Minibinder mutants against a CxxC motif-containing protein

The target was a CxxC motif-containing protein from Eubacteriales.

Target sequence: MVKKEYICIVCPNSCRLEVTDDHGRLTVEGAGCKLGVAHGEKEYKSPERMLTTTVNIEGGTHRRLPVISDRELPRDKMEDCLKVLYSRTLKAPVACGQVIEQNICGTGVDIVASRSMKERG

Starting binder sequence: SNYDFLNKEEIELFIEAVIDHAEKHYPKFKKKKGKKEVKKIFKNVAKEKGSGIPEMDEAANKVYYIYR

A model of the two together, with the target as the first chain:
């Protein structure tokens, strides 16, 4: 039996959710509404994380550009997303917030530059 | 190209990018105190697991959970 806790973000109440997994049977306690129950089940079944990494860049002040996803994406998509990003070589200059990869791996999530990089002198 | 390991300069740039992101997006993040905490998180993950890209991503996500 596995128990995990989350803070519900689907309404202003910010309920503290407890998800119990008993051999694949999920129960969610602490939710004030059906949306909170669904949120707890989704957090348990499909963990999401921000993706933060670097991408090769030419002509810049450094060889790699830090990038970040614009929101959390499914953890089980991380490896595919990293493969896409690691195959890229960007060209300086790049502005912070610039979209590096749109809708990466079909997730609906964009990857953006988390810092600017100027052209090397 | 395989870049399982980052050099010192790349690590520093990555950490500064995480700090900049946290300052921009997380009201609880105060730059002076938060910068020290972020650097400590990255140092601890590096000592325990190394400084490859997966380890740096893990450290970054710890920062995001602390301050969001």
């Amino acid at each position: 039996m596995v128990k995990k806790e989350y803070i519900c973000i689907v309404c202003p109440n910010s309920c503290r959710l407890e998800v119990t997994d008993d051999h694949g049977r999920l129960t969610v306690e602490g939710a004030g509404c059906k949306l909170g129950v669904a949120h707890g089940e989704k957090e348990y079944k499909s963990p999401e994380r921000m993706l933060t990494t670097t991408v090769n860049i030419e002509g810049g002040t450094h060889r790699r550009l830090p990038v970040i996803s614009d929101r959390e994406l499914p953890r089980d998509k991380m490896e595919d997303c990293l493969k896409v990003l690691y195959s890229r070589t960007l060209k300086a200059p790049v502005a912070c917030g610039q979209v590096i990869e749109q809708n990466i791996c079909g997730t609906g999530v964009d990857i953006v530059a988390s810092r600017s990089m100027k052209e090397r002198g | 190209s395989n870049y399982d390991f980052l050099n010192k300069e790349e690590i520093e740039l990555f950490i500064e990018a995480v700090i900049d992101h946290a300052e921009k997006h997380y009201p609880k993040f105060k730059k002076k105190k938060g910068k020290k905490e972020v650097k400590k998180i990255f140092k601890n993950v590096a000592k325990e697991k190394g400084s490859g890209i997966p380890e740096m991503d893990e450290a970054a996500n710890k920062v995001y959970y602390i301050y969001r």

All structures here were computer models of the binder with its target, and the binding outcomes were predicted from them, not measured.

Tyr3→Ala + Ala17→Thr + Tyr64→Gly was predicted to weaken binding greatly relative to the starting design, which remained the parent. The mutant could not be placed reliably on the target. In the parent, Tyr3 lay against target Tyr86, Ala17 against target Pro66 and Arg115, and Tyr64 against target Met50 and Ile68, with a hydrogen bond to target Thr52. Removing aromatic rings, crowding position 17 and putting a flexible glycine in a helix could each have contributed.

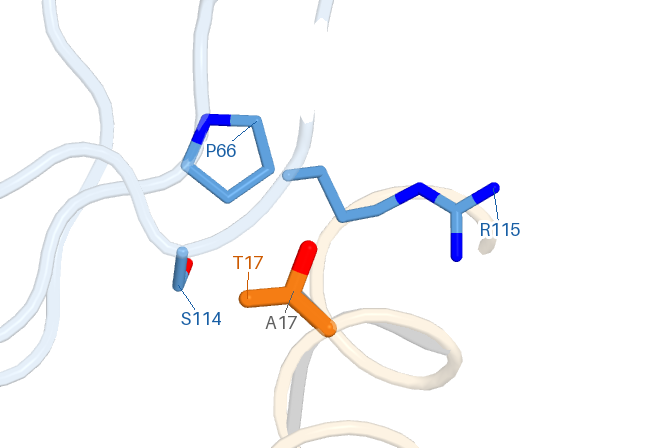
Ala17→Thr near target Pro66, Ser114 and Arg115, with the old side chain gray, the new one orange and target residues blue. Only one of the repeated predictions is pictured each time, with dashes for its possible hydrogen bonds; the text follows the consensus of the predictions, so the two can differ.

Asn61→Tyr left predicted binding essentially unchanged and was not kept. Asn61 had touched target Arg49 and hydrogen-bonded to the backbone of target Met50. In a shifted pose, the tyrosine still met Arg49 but made its hydrogen bond to target Glu43, while binder Glu9 lost contact with target His62. The gains and losses apparently canceled.

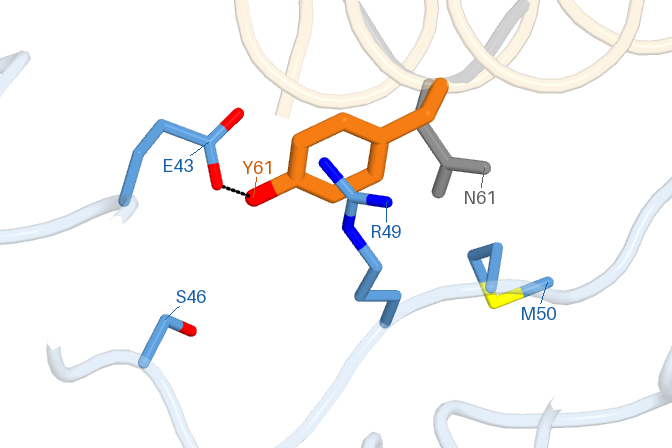
Asn61→Tyr with target Glu43, Ser46, Arg49 and Met50.

Glu9→Gln + Leu13→Val + Asn61→Glu was predicted to strengthen binding greatly and became the parent. On the binder's first helix, Gln9 stayed against target His62 without the former hydrogen bond, and the smaller Val13 kept target His62 and Pro66 but no longer reached target Arg115. On the third helix, Glu61 formed salt bridges with target Arg49 and Arg75. The pose shifted, bringing binder Phe14 onto target Pro66 and moving the hydrogen bond of binder Asp57 from the backbone of target Thr52 to target Thr53. Charge pairing and a better seating may both have helped, but no single swap could be credited.

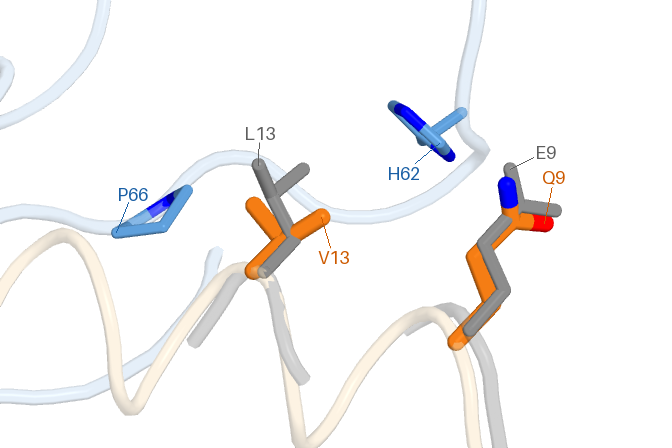
Leu13→Val and Glu9→Gln beside target His62 and Pro66.

Glu61→Met was predicted to strengthen binding further, and this mutant took over as the parent. The salt bridges to target Arg49 and Arg75 gave way to packing against target Leu51 and Met78. Exposed salt bridges compete with water and often contribute little, so covering this nonpolar patch with a flexible hydrophobic side chain was probably worth more.

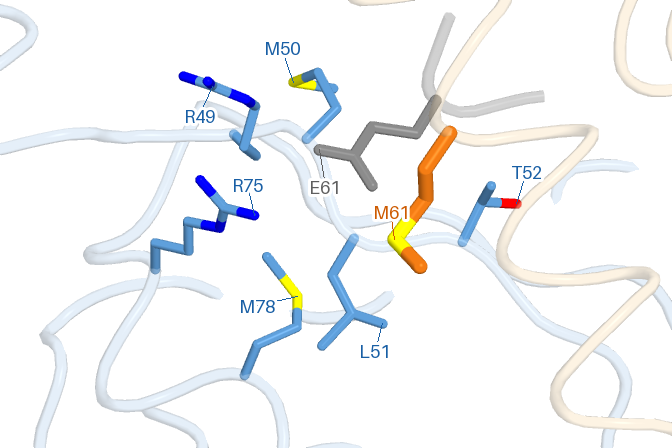
Glu61→Met among target Arg49, Leu51, Arg75 and Met78.

With Glu10→Ser + Ile53→Lys + Pro54→Ala, predicted binding weakened sharply, and the parent was retained. No dependable model of the complex emerged. Binder Glu10 and Pro54 had only grazed the target, whereas Ile53 had rested against target Arg64 and Tyr86. A positive lysine beside that arginine was a plausible cause, though the swaps were not tested separately.

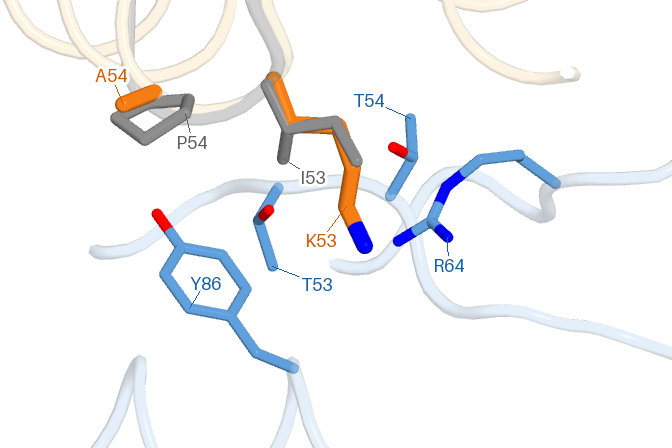
Ile53→Lys and Pro54→Ala near target Thr53, Thr54, Arg64 and Tyr86.

Tyr65→Phe made no appreciable difference to predicted binding, so the tyrosine stayed. The ring, on the binder's third helix, kept its contact with target Arg49 and also reached target Ile9, His39 and Glu43. Meanwhile binder Arg68 lost its salt bridge to target Glu43 and its hydrogen bond to the backbone of target Glu48. The hydroxyl seemed dispensable, with the extra packing perhaps offset by these losses.

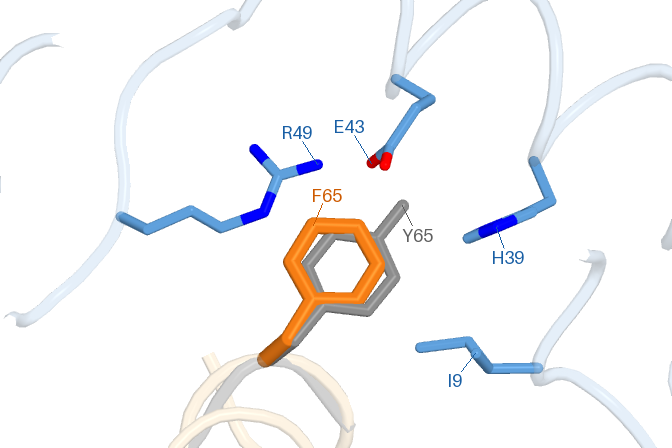
Tyr65→Phe with target Ile9, His39, Glu43 and Arg49.

Asp57→Gln + Met61→Glu + Tyr65→Lys was set aside, as it was predicted to weaken binding severely. Asp57 had hydrogen-bonded to target Thr53 and Tyr86, but the longer glutamine merely touched target Thr52. Glu61 gave up target Leu51 and Met78 for target Arg49, and Lys65 found no lasting partner. Glutamate at 61 had already compared poorly with methionine, and the other changes along the third helix probably added to the cost.

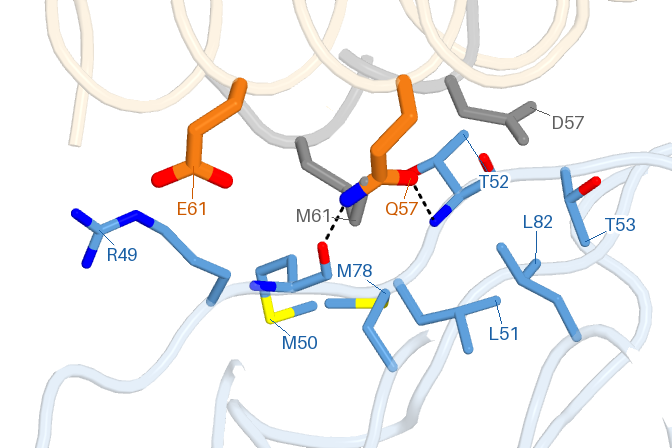
Asp57→Gln and Met61→Glu near target Arg49, Leu51, Thr52, Thr53 and Met78.

For Asn2→Gly + Ala17→Gly + Lys28→Glu, the prediction was much weaker binding, and the parent stood. The binder's position on the target became uncertain. Asn2 and Lys28 were loop residues that had hardly met the target, while the methyl group of Ala17 had sat against target Pro66 and Arg115. Glycine removes that group and tends to destabilize helices, making it the likeliest, though unproven, cause.

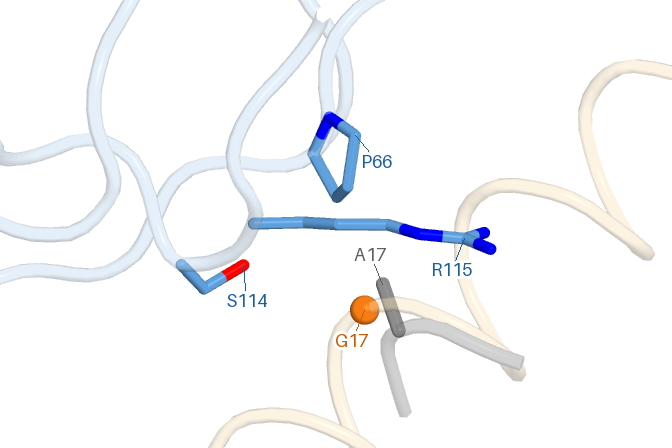
Ala17→Gly beside target Pro66, Ser114 and Arg115.

Ala17→Asp + His21→Met + Asp57→Asn was predicted to weaken binding by a wide margin and was dropped. Asp17 added a salt bridge to target Arg115 and a hydrogen bond to target Ser114, Met21 kept the histidine's contact with target Ile68, and Asn57 still hydrogen-bonded to target Thr53 and Tyr86. These contacts did not explain the result. Packing was lost elsewhere, however, between binder Val13, Phe14 and Tyr64 and target His62, Pro66 and Ile68, respectively, which may have outweighed the gains.

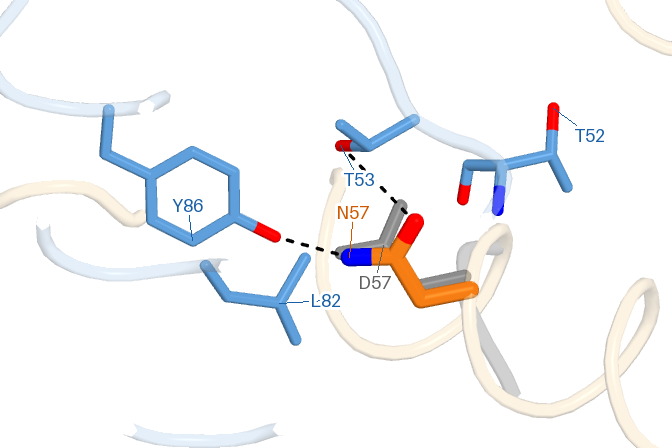
Asp57→Asn with target Thr52, Thr53, Leu82 and Tyr86.

Ile53→Trp alone weakened predicted binding drastically and was not carried forward. In place of the isoleucine's packing on target Arg64 and Tyr86, the tryptophan lay against target Thr53 and Leu82 and hydrogen-bonded to Thr53 and the backbone of target Thr52. The pose moved, separating binder Asp57 from target Thr53 and binder Phe14 from target Pro66. The large ring appeared to make room for itself at the expense of its neighbors.

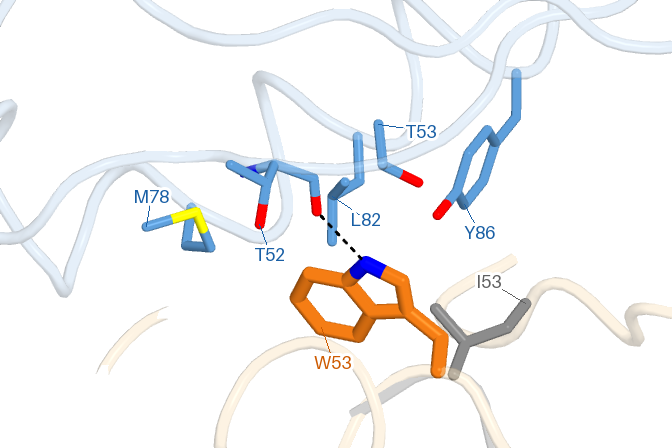
Ile53→Trp among target Thr52, Thr53, Met78, Leu82 and Tyr86.

Tyr3→Asn + Ala17→Val + Ala60→Leu was predicted to weaken binding heavily, leaving the parent in place. Modeling gave no trustworthy arrangement of the two chains. Binder Tyr3 had only brushed target Arg64. Ala17 had faced target Pro66 and Arg115 and Ala60 had just reached target Thr52, so larger branched side chains at these helical positions may have held the binder away from the surface.

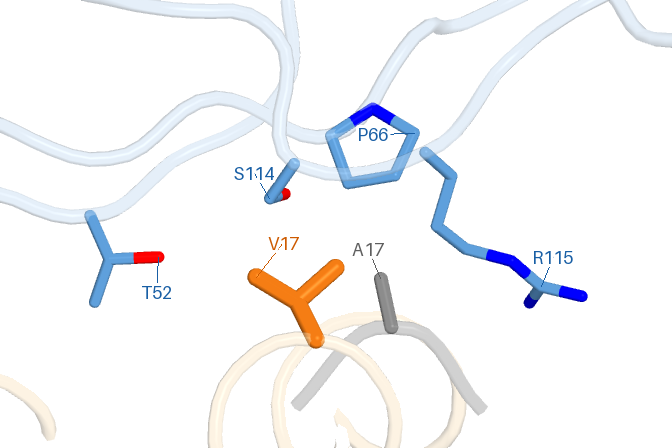
Ala17→Val near target Thr52, Pro66, Ser114 and Arg115.

Phe14→Met + Ala17→Val + Asp57→Glu also brought a large predicted weakening and was discarded. The ring of Phe14 had spanned target Thr52, Thr53, Thr54 and Pro66, whereas methionine reached only Thr54. In the altered pose, Val17 kept the alanine's partners and added target Ser114, and Glu57 preserved the hydrogen bonds to target Thr53 and Tyr86. Loss of the broad aromatic contact was the most evident defect, although the longer acid or the valine could also have displaced the binder.

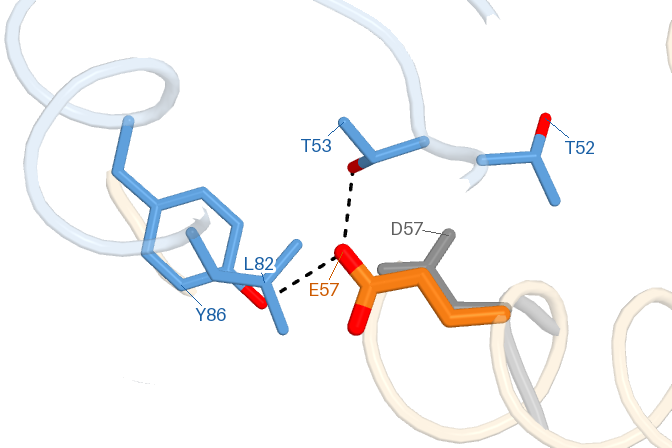
Asp57→Glu with target Thr52, Thr53, Leu82 and Tyr86.

Binding was predicted to be far weaker with Phe14→Trp + Glu16→Asn + Arg68→Glu, and the parent was unchanged. The model did not settle on a credible complex. Glu16 had been marginal to the interface, but Arg68, at the binder's C terminus, had formed salt bridges with target Glu43 and Glu72. Reversing its charge would be expected to repel those acids, and tryptophan may have been too large for the site that Phe14 filled.

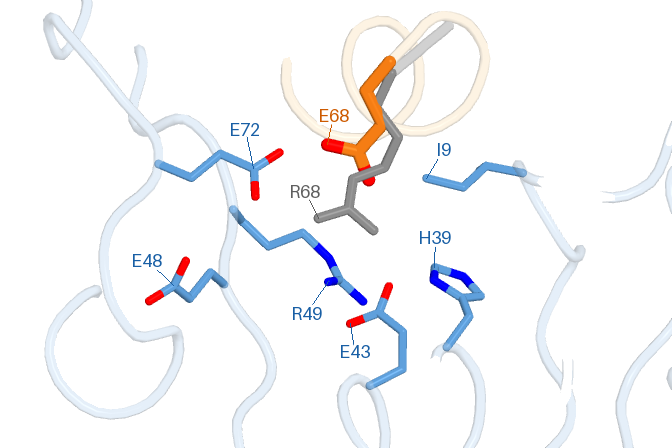
Arg68→Glu near target Glu43, Glu48, Arg49 and Glu72.

Ala60→His was predicted to weaken binding markedly and was rejected. No reliable pose was found. The alanine, on the binder's third helix, had made only glancing contact with target Thr52. Its value probably lay in being small, since a bulky polar ring there could obstruct the helix's approach to the target strand or disturb the binder's own packing.

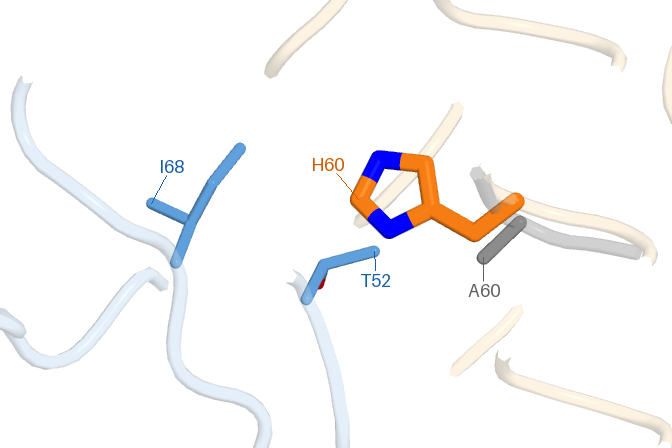
Ala60→His beside target Thr52 and Ile68.

Asp20→Ala caused a steep fall in predicted binding, so the aspartate was kept. It had formed a salt bridge from the binder's first helix to target Arg115, and alanine made no stable contact in its place. Binder Ile53 also lost target Arg64, and binder Tyr65 lost target Arg49. Unlike the salt bridges at position 61, this one was removed without a comparable replacement, and it may have helped to position the whole binder.

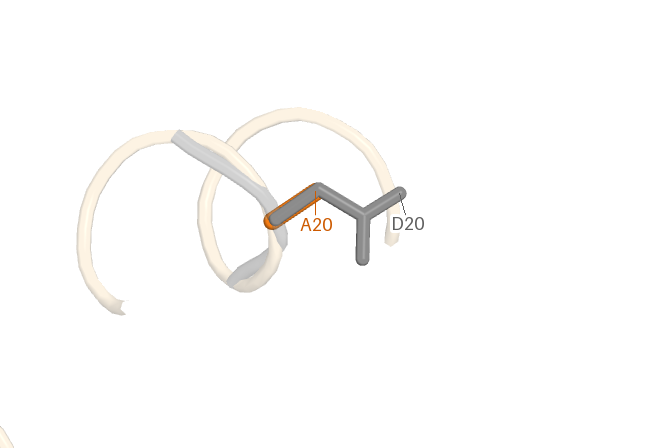
Asp20→Ala, with no target residue close enough to be drawn.

Leu6→Tyr + Gln9→Ser + Ile53→Phe was predicted to weaken binding substantially and was not adopted. Its placement on the target was unresolved. Binder Leu6 and Ile53 had both leaned on target Arg64, with Ile53 also touching target Tyr86, and Gln9 had lain against target His62. Aromatic rings may have overcrowded the area around Arg64, consistent with the tryptophan result at 53, while serine may have been too short to reach His62.

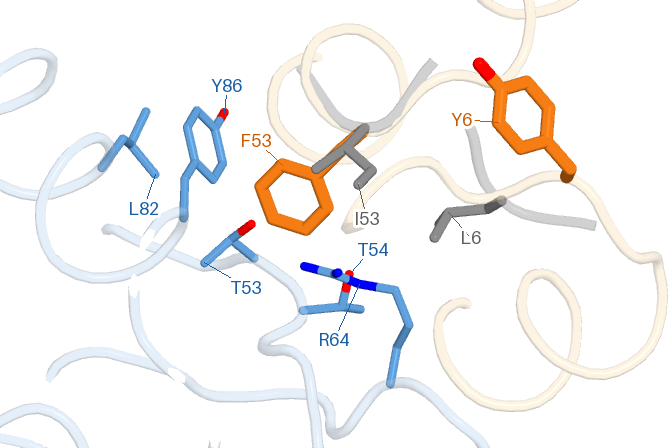
Ile53→Phe and Leu6→Tyr near target Thr53, Thr54, Arg64, Leu82 and Tyr86.

Arg68→Lys was predicted to bind about as well as the parent, which was retained. Lysine kept the salt bridge to target Glu72 and the hydrogen bond to the backbone of target Glu48. It lost target Ile9 and Glu43, and sat near the like charge of target Lys42 instead of target Arg49. This suggested that either positive side chain would serve and that the Glu43 pairing was expendable.

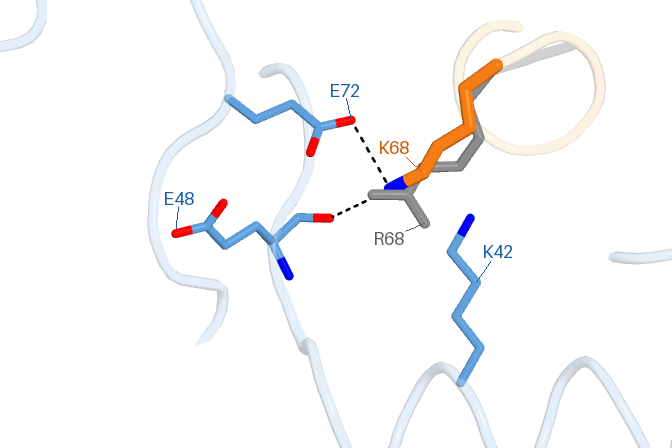
Arg68→Lys with target Lys42, Glu48 and Glu72.

The best design overall carried Glu9→Gln + Leu13→Val + Asn61→Met. It was predicted to bind far more strongly than the starting design, and its interface was modeled with confidence.

Final binder sequence: SNYDFLNKQEIEVFIEAVIDHAEKHYPKFKKKKGKKEVKKIFKNVAKEKGSGIPEMDEAAMKVYYIYR

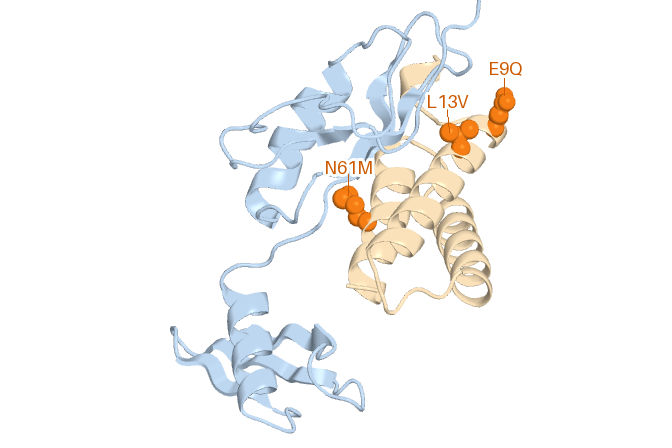
The final complex, with the target pale blue, the binder pale orange and side chains that differ from the start as orange spheres.

Overall, the predictions favored a binder that laid its first and third helices across the target strands around Thr52 and Pro66, with closely fitted nonpolar side chains. On the first helix, this meant Phe14 over target Thr52 to Thr54 and Pro66, a small Ala17 against target Pro66 and Arg115, and an acid at 20 to pair with that arginine. Gln9 and Val13 sat by target His62, although their merit was seen only within a combined change. On the third helix, the models favored a compact hydrophobic Ile53 against target Arg64 and Tyr86, Asp57 hydrogen-bonded to target Thr53 and Tyr86, a small Ala60, and Met61 on target Leu51 and Met78. Binder Tyr64 covered target Met50, Thr52 and Ile68, position 65 accepted tyrosine or phenylalanine, and position 68 accepted arginine or lysine near target Glu72.

The clearest changes to avoid, each predicted to be costly on its own, were tryptophan at binder position 53, histidine at 60 and loss of the acid at 20. Every mutant that replaced binder Phe14, Ala17 or Asp57 also fared badly, though always alongside other swaps. New polar contacts did not raise predicted affinity when they came at the expense of the existing packing.